Side-chain substitutions in a minibinder against an Enterococcus faecalis transcriptional regulator

Target sequence: MSVLILPTIRTNNFIDKEHLRKIKHLWEINTLKIETQFSKGGSIVCIYHSYQKDFKSDYSMTICEEELLDKYFDKSNYWWKTYEVEQENQLGLVETWLKIWMEEEQKIIRRVYDFDYAVYHSNGQIEIRIATVK

Starting minibinder, 72 residues: MKKKKKKRDDRSLFKSPKQVIKLFDDLDEFREKVRREIDDKKGKKGDDDDDDDDVIDLYLEYLKQLVKKLKR

Modelled complex:
Amino acid sequence: MSVLILPTIRTNNFIDKEHLRKIKHLWEINTLKIETQFSKGGSIVCIYHSYQKDFKSDYSMTICEEELLDKYFDKSNYWWKTYEVEQENQLGLVETWLKIWMEEEQKIIRRVYDFDYAVYHSNGQIEIRIATVK
Amino acid sequence: MKKKKKKRDDRSLFKSPKQVIKLFDDLDEFREKVRREIDDKKGKKGDDDDDDDDVIDLYLEYLKQLVKKLKR
């Protein structure tokens, strides 16, 4: 089953000048789907996958309902670390990703770079789930 | 650990796709400012050939300083 049937962008966190505009657009074209999911009390995932190498390299980002994650991605091969995002802070996402990258640099975690995902809950809470080596 | 999160209620910025879209729009404007500051440090008409590693390093350092200020 191919994840390519889901809304997906290709970008780079640092060198793609369109990076945040591409993410914004991904949310824009999926607004009705996301609103419908939240109205049911469900969650949306942003899935980071197809990494060229690491967080500095190109990757793909797919957005979908949380219950579709397991159809396309197998979580069972890895251990997972969950990071809570400070949801009242407009830089909470940036802050959380920086923490993850710094923990990797400090060898506190050893990332796999197969896929990772952020869960956007209907109540406004966000968690980032990072795949780590068993 | 301690539980000192007696915040007010949940003024989450992520309760709707419109809020998320605005947030990414605001972050894009912020990133543009950061990128201009990085370009100014490297010279306005300096070489813009393959300095990607330098840009990544400067952007990372800028974000690290931002996080430090945010955490006080």

The site was largely helical. The binder's first helix lay against target Leu20, Lys24, Trp27 and Ile34, its second against target Phe14, Leu91, Leu98 and Trp101, and a loop before the first helix reached target Gln87, Gly124 and Ile126. All structures and binding changes described here came from computer prediction, not from experiment. Each round modified the best design so far and was compared with it.

Round 1 combined L60M, L63A and L66P in the second helix. Binder Leu60 had packed against target Phe14, Phe55 and Trp101, Leu63 against target Leu98, and Leu66 against target Leu91. Predicted affinity decreased sharply. Met60 met target Trp101 and Met102 and Ala63 still reached Leu98, but Pro66 made no lasting contact. Proline lacks the amide hydrogen a helix needs, so it may have disturbed the backbone as well as the packing.

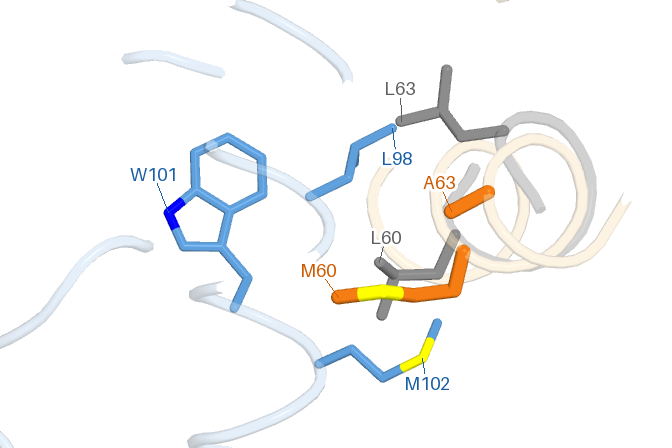
L60M and L63A near target Leu98, Trp101 and Met102, with the old binder laid onto the new pose (old side chains gray, new ones orange, target residues blue). The close-ups each come from a single predicted structure, whose polar contacts are dashed; the text goes by what most predictions agree on, which may be fewer bonds.

Round 2 made I21L and F24Y in the first helix. Binder Ile21 had rested on target Lys24, Trp27 and Glu28, and Phe24 on target Leu20, Ile23 and Lys24. The variant ranked far worse and could not be placed reliably on the target. One possibility is that the tyrosine hydroxyl was poorly accommodated among mostly nonpolar neighbors.

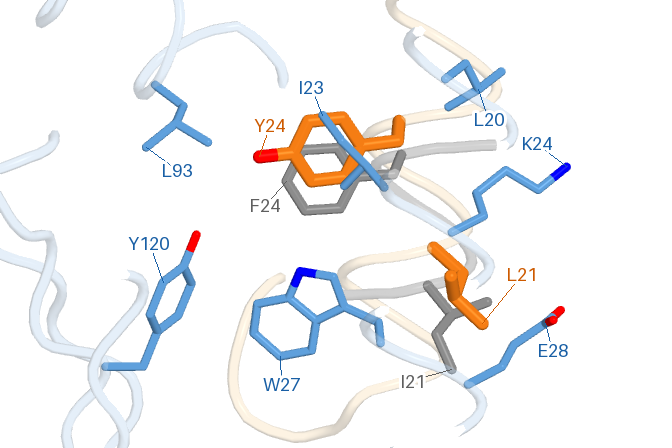
F24Y and I21L with target Leu20, Ile23, Lys24 and Trp27.

Round 3 introduced P17D and D25I. Binder Pro17 had sat against target Thr31, Ile34 and Glu35, while Asp25 formed a salt bridge with target Lys24. The pair was computed to be highly unfavorable, and the binding mode became uncertain. An aspartate near target Glu35 could be repelled, and isoleucine cannot form a salt bridge.

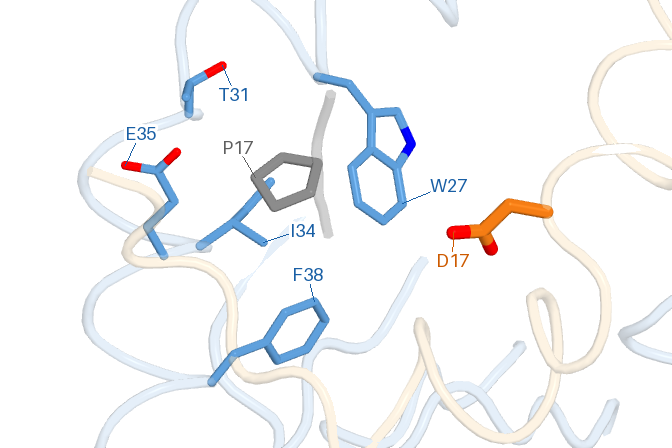
P17D, laid onto the earlier pose, near target Thr31, Ile34 and Glu35.

Round 4 paired R8K, at a loop position with no stable target contact, with L63R, where the binder's leucine touched target Leu98. Predicted affinity decreased. Lys8 stayed free and Arg63 still met Leu98, but binder Asp52 and Ile56 lost target Ile15, and Leu60 lost target Phe55. A long, charged side chain may have unsettled this hydrophobic face.

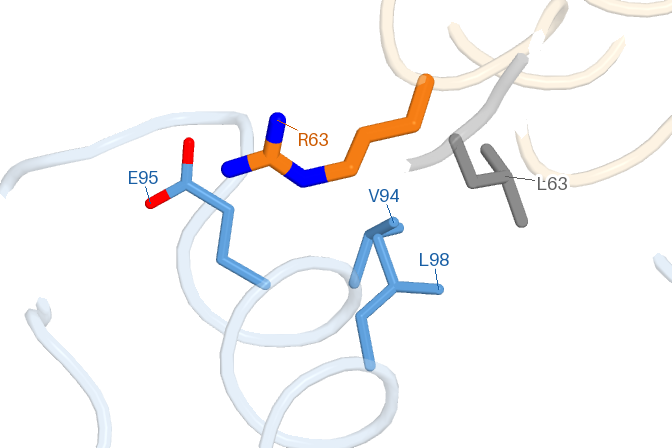
L63R beside target Val94, Glu95 and Leu98.

Round 5 tested L13H, P17Y and L60F. Binder Leu13 had made a backbone hydrogen bond with target Gln87 and packed along Glu88 to Gln90. Pro17 adjoined target Ile34, and Leu60 lay in the target's aromatic cluster around Trp101. The changes were predicted to weaken binding greatly, leaving no dependable pose. Larger rings may have crowded their sites, but no single cause could be identified.

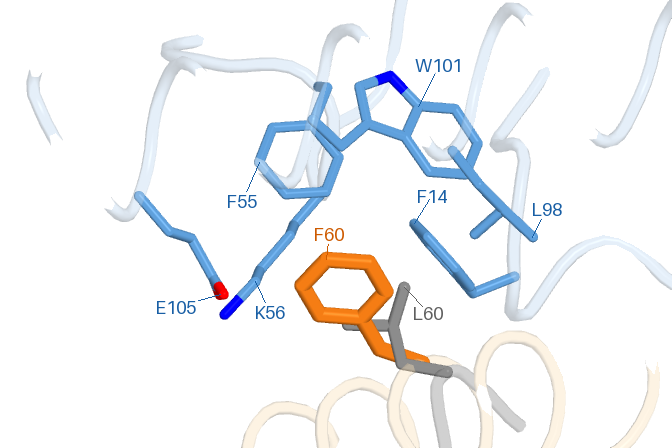
L60F among target Phe14, Phe55 and Trp101.

Round 6 brought together I21L, L23I and D28E. The binder's original residues had touched target Trp27 and its neighbors, Gln90 and Leu20, respectively. Predicted affinity was essentially unchanged, and the starting design was retained. All kept their partners, and Glu28 added a salt bridge to target Lys24, although binder Phe24 lost target Leu20. The apparent tolerance of I21L here suggests that F24Y was the greater problem in round 2.

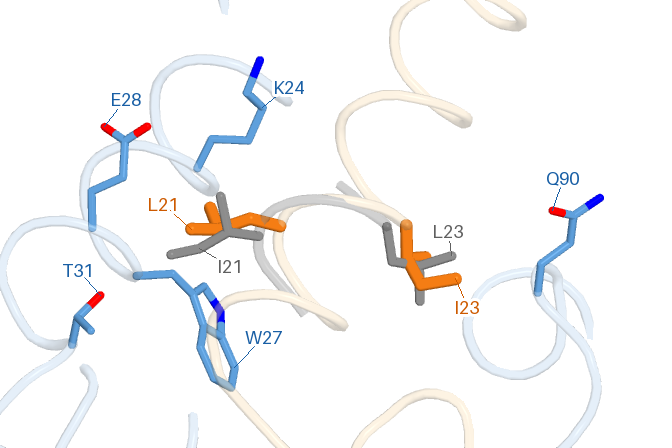
I21L and L23I with target Lys24, Trp27, Glu28 and Gln90.

Round 7 made P17N and L60A, replacing the binder's proline beside target Thr31, Ile34 and Glu35 and its leucine against target Phe14, Phe55 and Trp101. The design ranked much worse. Asn17 formed hydrogen bonds to target Thr31 and the Trp27 backbone, while Ala60 had no consistent partner. Alanine was probably too short to reach the aromatic cluster, and the new polar contacts did not compensate.

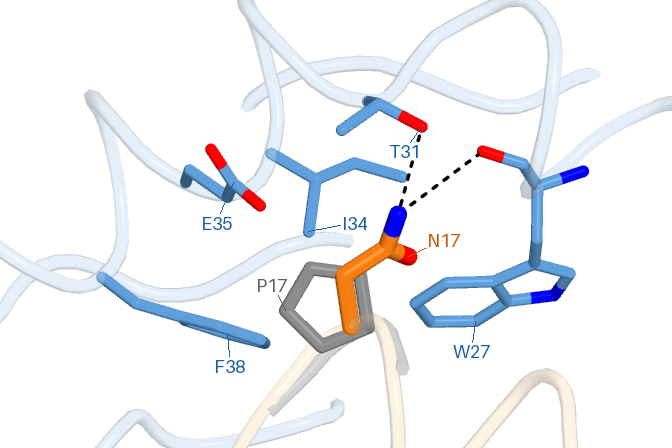
P17N near target Trp27, Thr31 and Ile34.

Round 8 introduced R31H and L70H. Binder Arg31 had hydrogen-bonded to target His19 and the backbone of Phe14 and Asp16, and Leu70 had packed on target Leu91. The substitutions were computed to be about neutral and were not kept. His31 lay against target Lys17 and Leu20, while His70 retained Leu91 and hydrogen-bonded to target Asn89. The arginine's hydrogen bonds thus appeared replaceable.

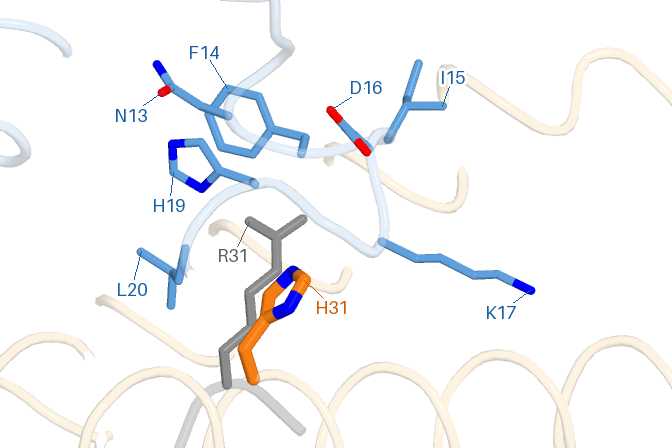
R31H beside target Phe14, Asp16, Lys17, His19 and Leu20.

Round 9 combined S12L, P17E and F24W. Binder Ser12 had hydrogen-bonded to the backbone of target Gly124, Pro17 had bordered target Glu35, and Phe24 had contacted target Leu20 and Ile23. Predicted affinity fell steeply, and no credible pose emerged. An acid near Glu35 and a bulkier ring at position 24 were both plausible causes.

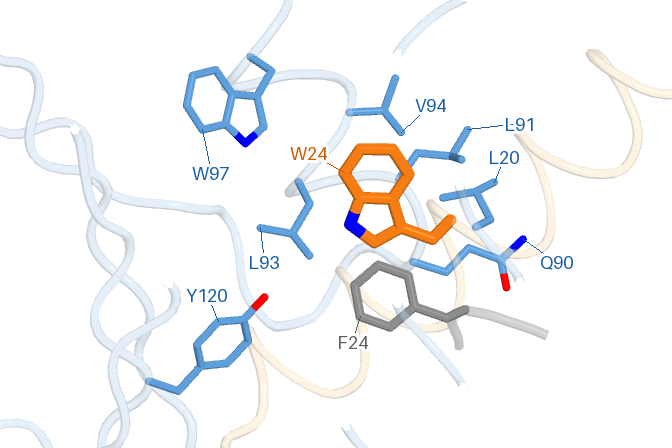
F24W, laid onto the earlier pose, near target Leu20, Leu93, Val94 and Trp97.

Round 10 made K15Q and Y59V. Binder Lys15 had only grazed target Phe38 and the Ser122 to Gly124 loop, whereas Tyr59 packed against target Phe14. The pair was predicted to weaken binding. Gln15 remained marginal and Val59 still touched Phe14, so the contacts offered little explanation, though valine has less surface than tyrosine and suits helices poorly.

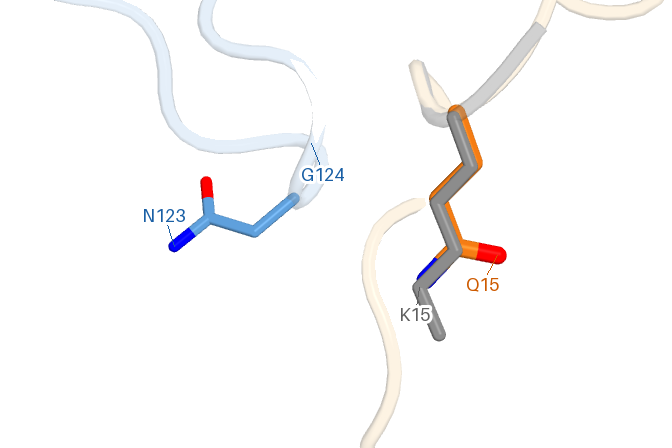
K15Q next to target Asn123 and Gly124.

Round 11 tested K15L, I56L and K71M. Binder Lys15 had sat at the interface edge, Ile56 against target Phe14, Ile15 and Lys56, and Lys71 in a salt bridge with target Glu95. The variant ranked far worse, and its position on the target was unresolved. Removing the salt bridge or changing the branching at position 56 might have contributed.

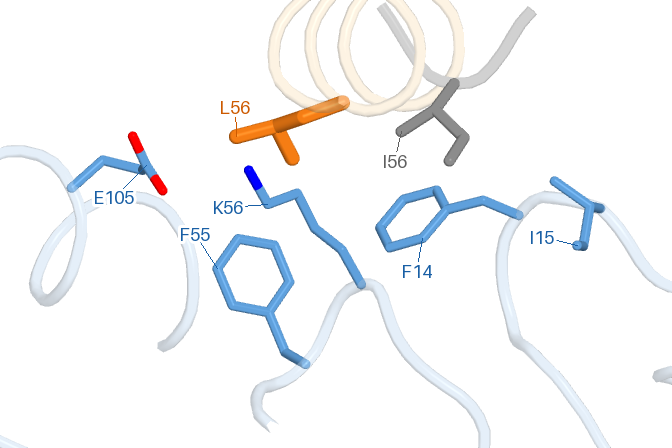
I56L near target Phe14, Ile15 and Lys56.

Round 12 paired S12L with R31H, replacing binder residues that had hydrogen-bonded to the target backbone at Gly124 and at Phe14 and Asp16, respectively. The result was computed to be unfavorable. Leu12 touched only target Gln87 and His31 only target Leu20, and binder Leu13 lost its backbone bond to Gln87. Given round 8, a loosened binder loop seemed the likelier cause.

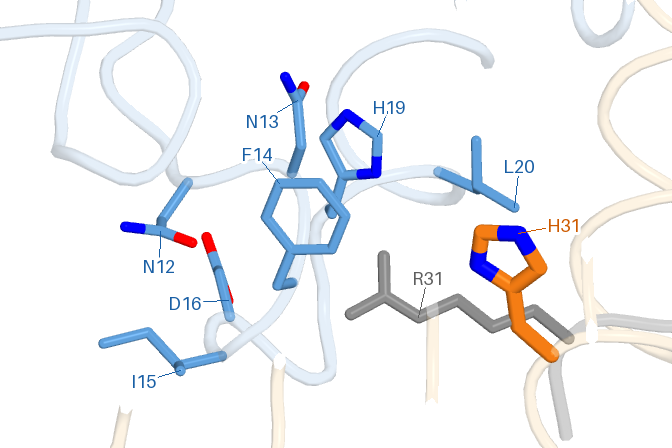
R31H with target Phe14, Asp16, His19 and Leu20.

Round 13 made S12L and R31H again, now with K71R at the binder lysine that paired with target Glu95. Predicted affinity was about level with the best design so far, which stayed in place. Arg71 merely brushed target Lys99, but the binder loop shifted: Leu12 formed a backbone bond with target Gln87, and binder Phe14 with target Gly124. This may have offset the losses of round 12, although the contacts did not reveal how distant K71R made the difference.

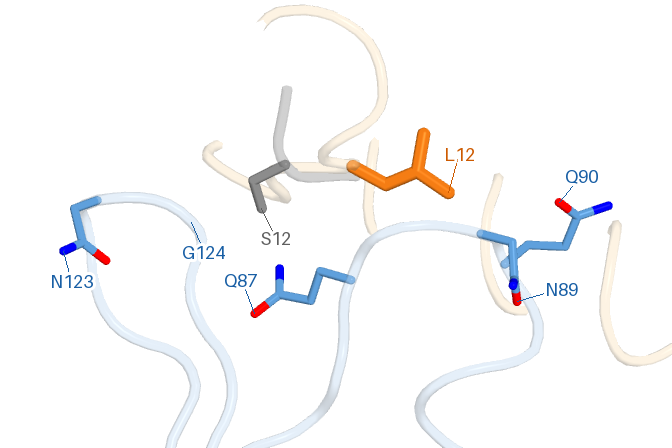
S12L with target Gln87, Asn89, Gln90 and Gly124.

Round 14 introduced D9H, P17V and I56M. Binder Asp9 had no persistent partner, Pro17 had packed on target Thr31, Ile34 and Glu35, and Ile56 on target Phe14, Ile15 and Lys56. The design ranked worse. His9 skimmed target Gln87 and Asn123, Val17 and Met56 preserved the old contacts, and Val17 added target Trp27. Contacts did not account for the decline, but proline's rigidity may matter near the start of this helix.

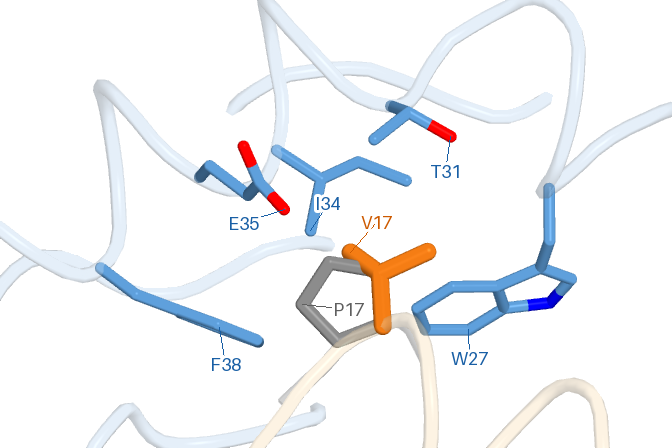
P17V against target Trp27, Thr31, Ile34 and Glu35.

Round 15 combined F14M, V20I and L70F. Binder Phe14 had contacted target Gln87, Leu93, Gly124 and Ile126, Val20 target Trp27, and Leu70 target Leu91. Predicted affinity decreased. Ile20 gained target Tyr120, but Met14 kept only Gly124 and Ile126, Phe70 lost its hold on the target, and binder Ser12 lost its hydrogen bond. The packing given up around target Leu91 and Leu93 may have outweighed the gain.

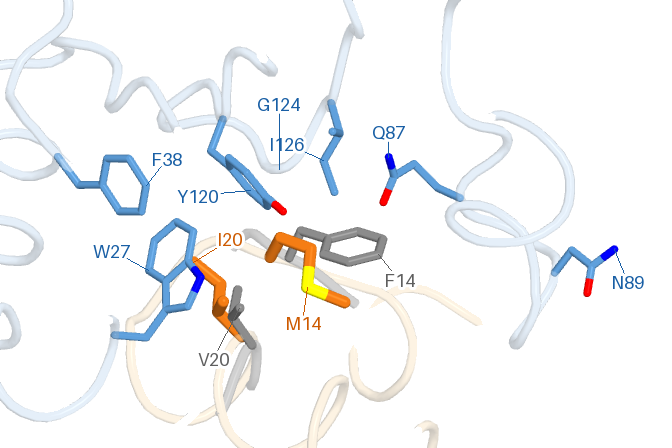
F14M and V20I with target Trp27, Tyr120, Gly124 and Ile126.

Round 16 made R11Y and L13A in the binder loop. Arg11 had touched target Glu88, and Leu13 had run along target Gln87 to Gln90. The substitutions were predicted to weaken binding. Tyr11 reached Gln87 and Gln90, but Ala13 disengaged and binder Ser12 lost target Gly124. The leucine side chain may have helped seat this form of the loop.

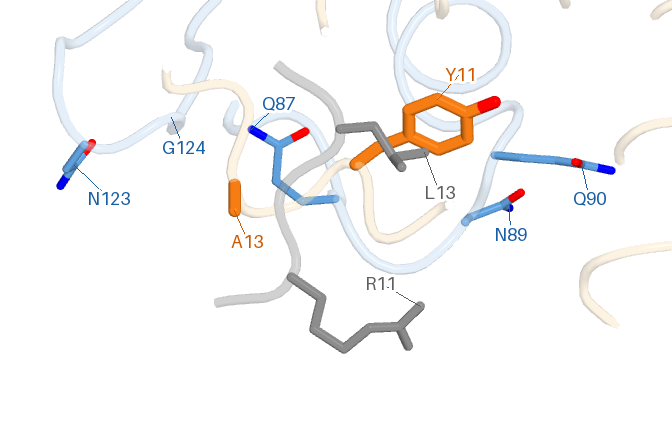
R11Y and L13A near target Gln87, Gln90 and Gly124, with the old binder laid onto the new pose.

Round 17 tested K7L and R35H. Binder Lys7 had made no regular target contact, and Arg35 had stood close to the likewise positive target Lys17. Predicted affinity increased, and this became the best design so far. Leu7 remained unengaged, while His35 packed against Lys17 and hydrogen-bonded to the backbone of target Phe14. Binder Arg31 moved its backbone hydrogen bonding to Lys17. A mostly neutral histidine probably relieved charge repulsion, though R35H was not tested alone.

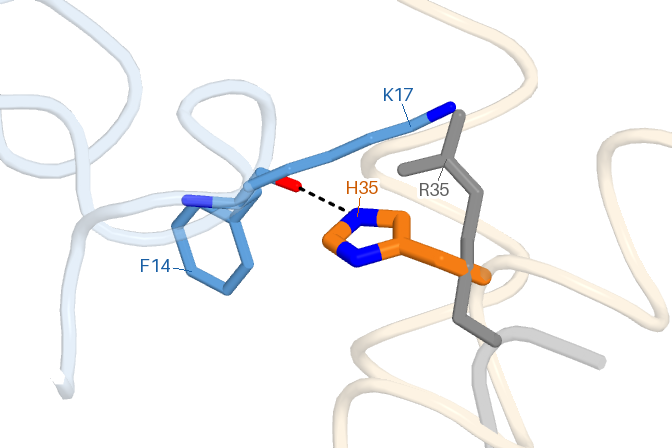
R35H beside target Phe14 and Lys17.

Round 18 added F14M, L23F and R31H to that design. Binder Phe14 had packed on target Gln87, Leu93 and Ile126, Leu23 on target Gln90, and Arg31 on target Leu20 and Lys17, whose backbone it also bonded. The combination was computed to be favorable and was carried forward. Met14 kept only Ile126, but binder Phe23 and Phe24 now met Leu93, and His31 hydrogen-bonded to the backbone of target Asp16. Binder Pro17 and Val20 gained target Phe38 and Tyr120, while the loop's hydrogen bonds to Gln87 disappeared. Phe23 may have supplied the Leu93 packing missing in round 15, but the individual effects were not separated.

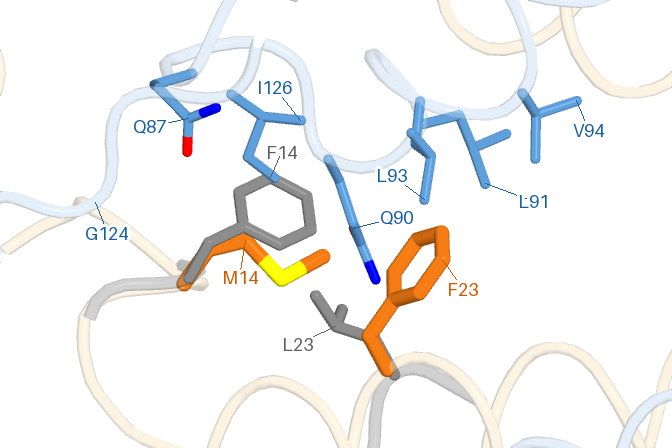
F14M and L23F with target Gln90, Leu93 and Ile126.

The best design overall carried K7L, F14M, L23F, R31H and R35H. It ranked far better than the start, and its interface was predicted with confidence.

Final sequence: MKKKKKLRDDRSLMKSPKQVIKFFDDLDEFHEKVHREIDDKKGKKGDDDDDDDDVIDLYLEYLKQLVKKLKR

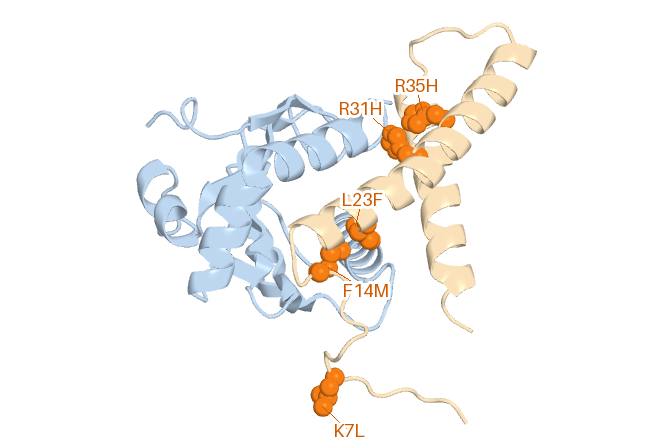
The final complex, with the target pale blue, the binder pale orange and side chains that differ from the start as orange spheres.

For this target, the predictions favored hydrophobic faces on both helices. In the first, binder Pro17 met target Ile34 and Phe38, Val20 and Ile21 met target Trp27, and Phe23 and Phe24 shared target Leu93, with loop Met14 on target Ile126. In the second, binder Ile56, Tyr59 and Leu60 gathered around target Phe14, Leu63 and Val67 covered target Leu98, and Leu66 and Leu70 covered target Leu91.

Around this core, the predictions favored histidines at binder positions 31 and 35 for hydrogen bonds to the target backbone, together with complementary charges: binder Asp25 with target Lys24, Asp28 and Glu32 with target Arg21, Asp39 with target Lys17, and Lys71 with target Glu95. They argued against a positive charge at position 35, proline within the second helix, arginine at 63, larger rings or an added hydroxyl at 24, and any tested replacement of Pro17 or Leu60. Because substitutions were made in groups, these preferences remain inferences.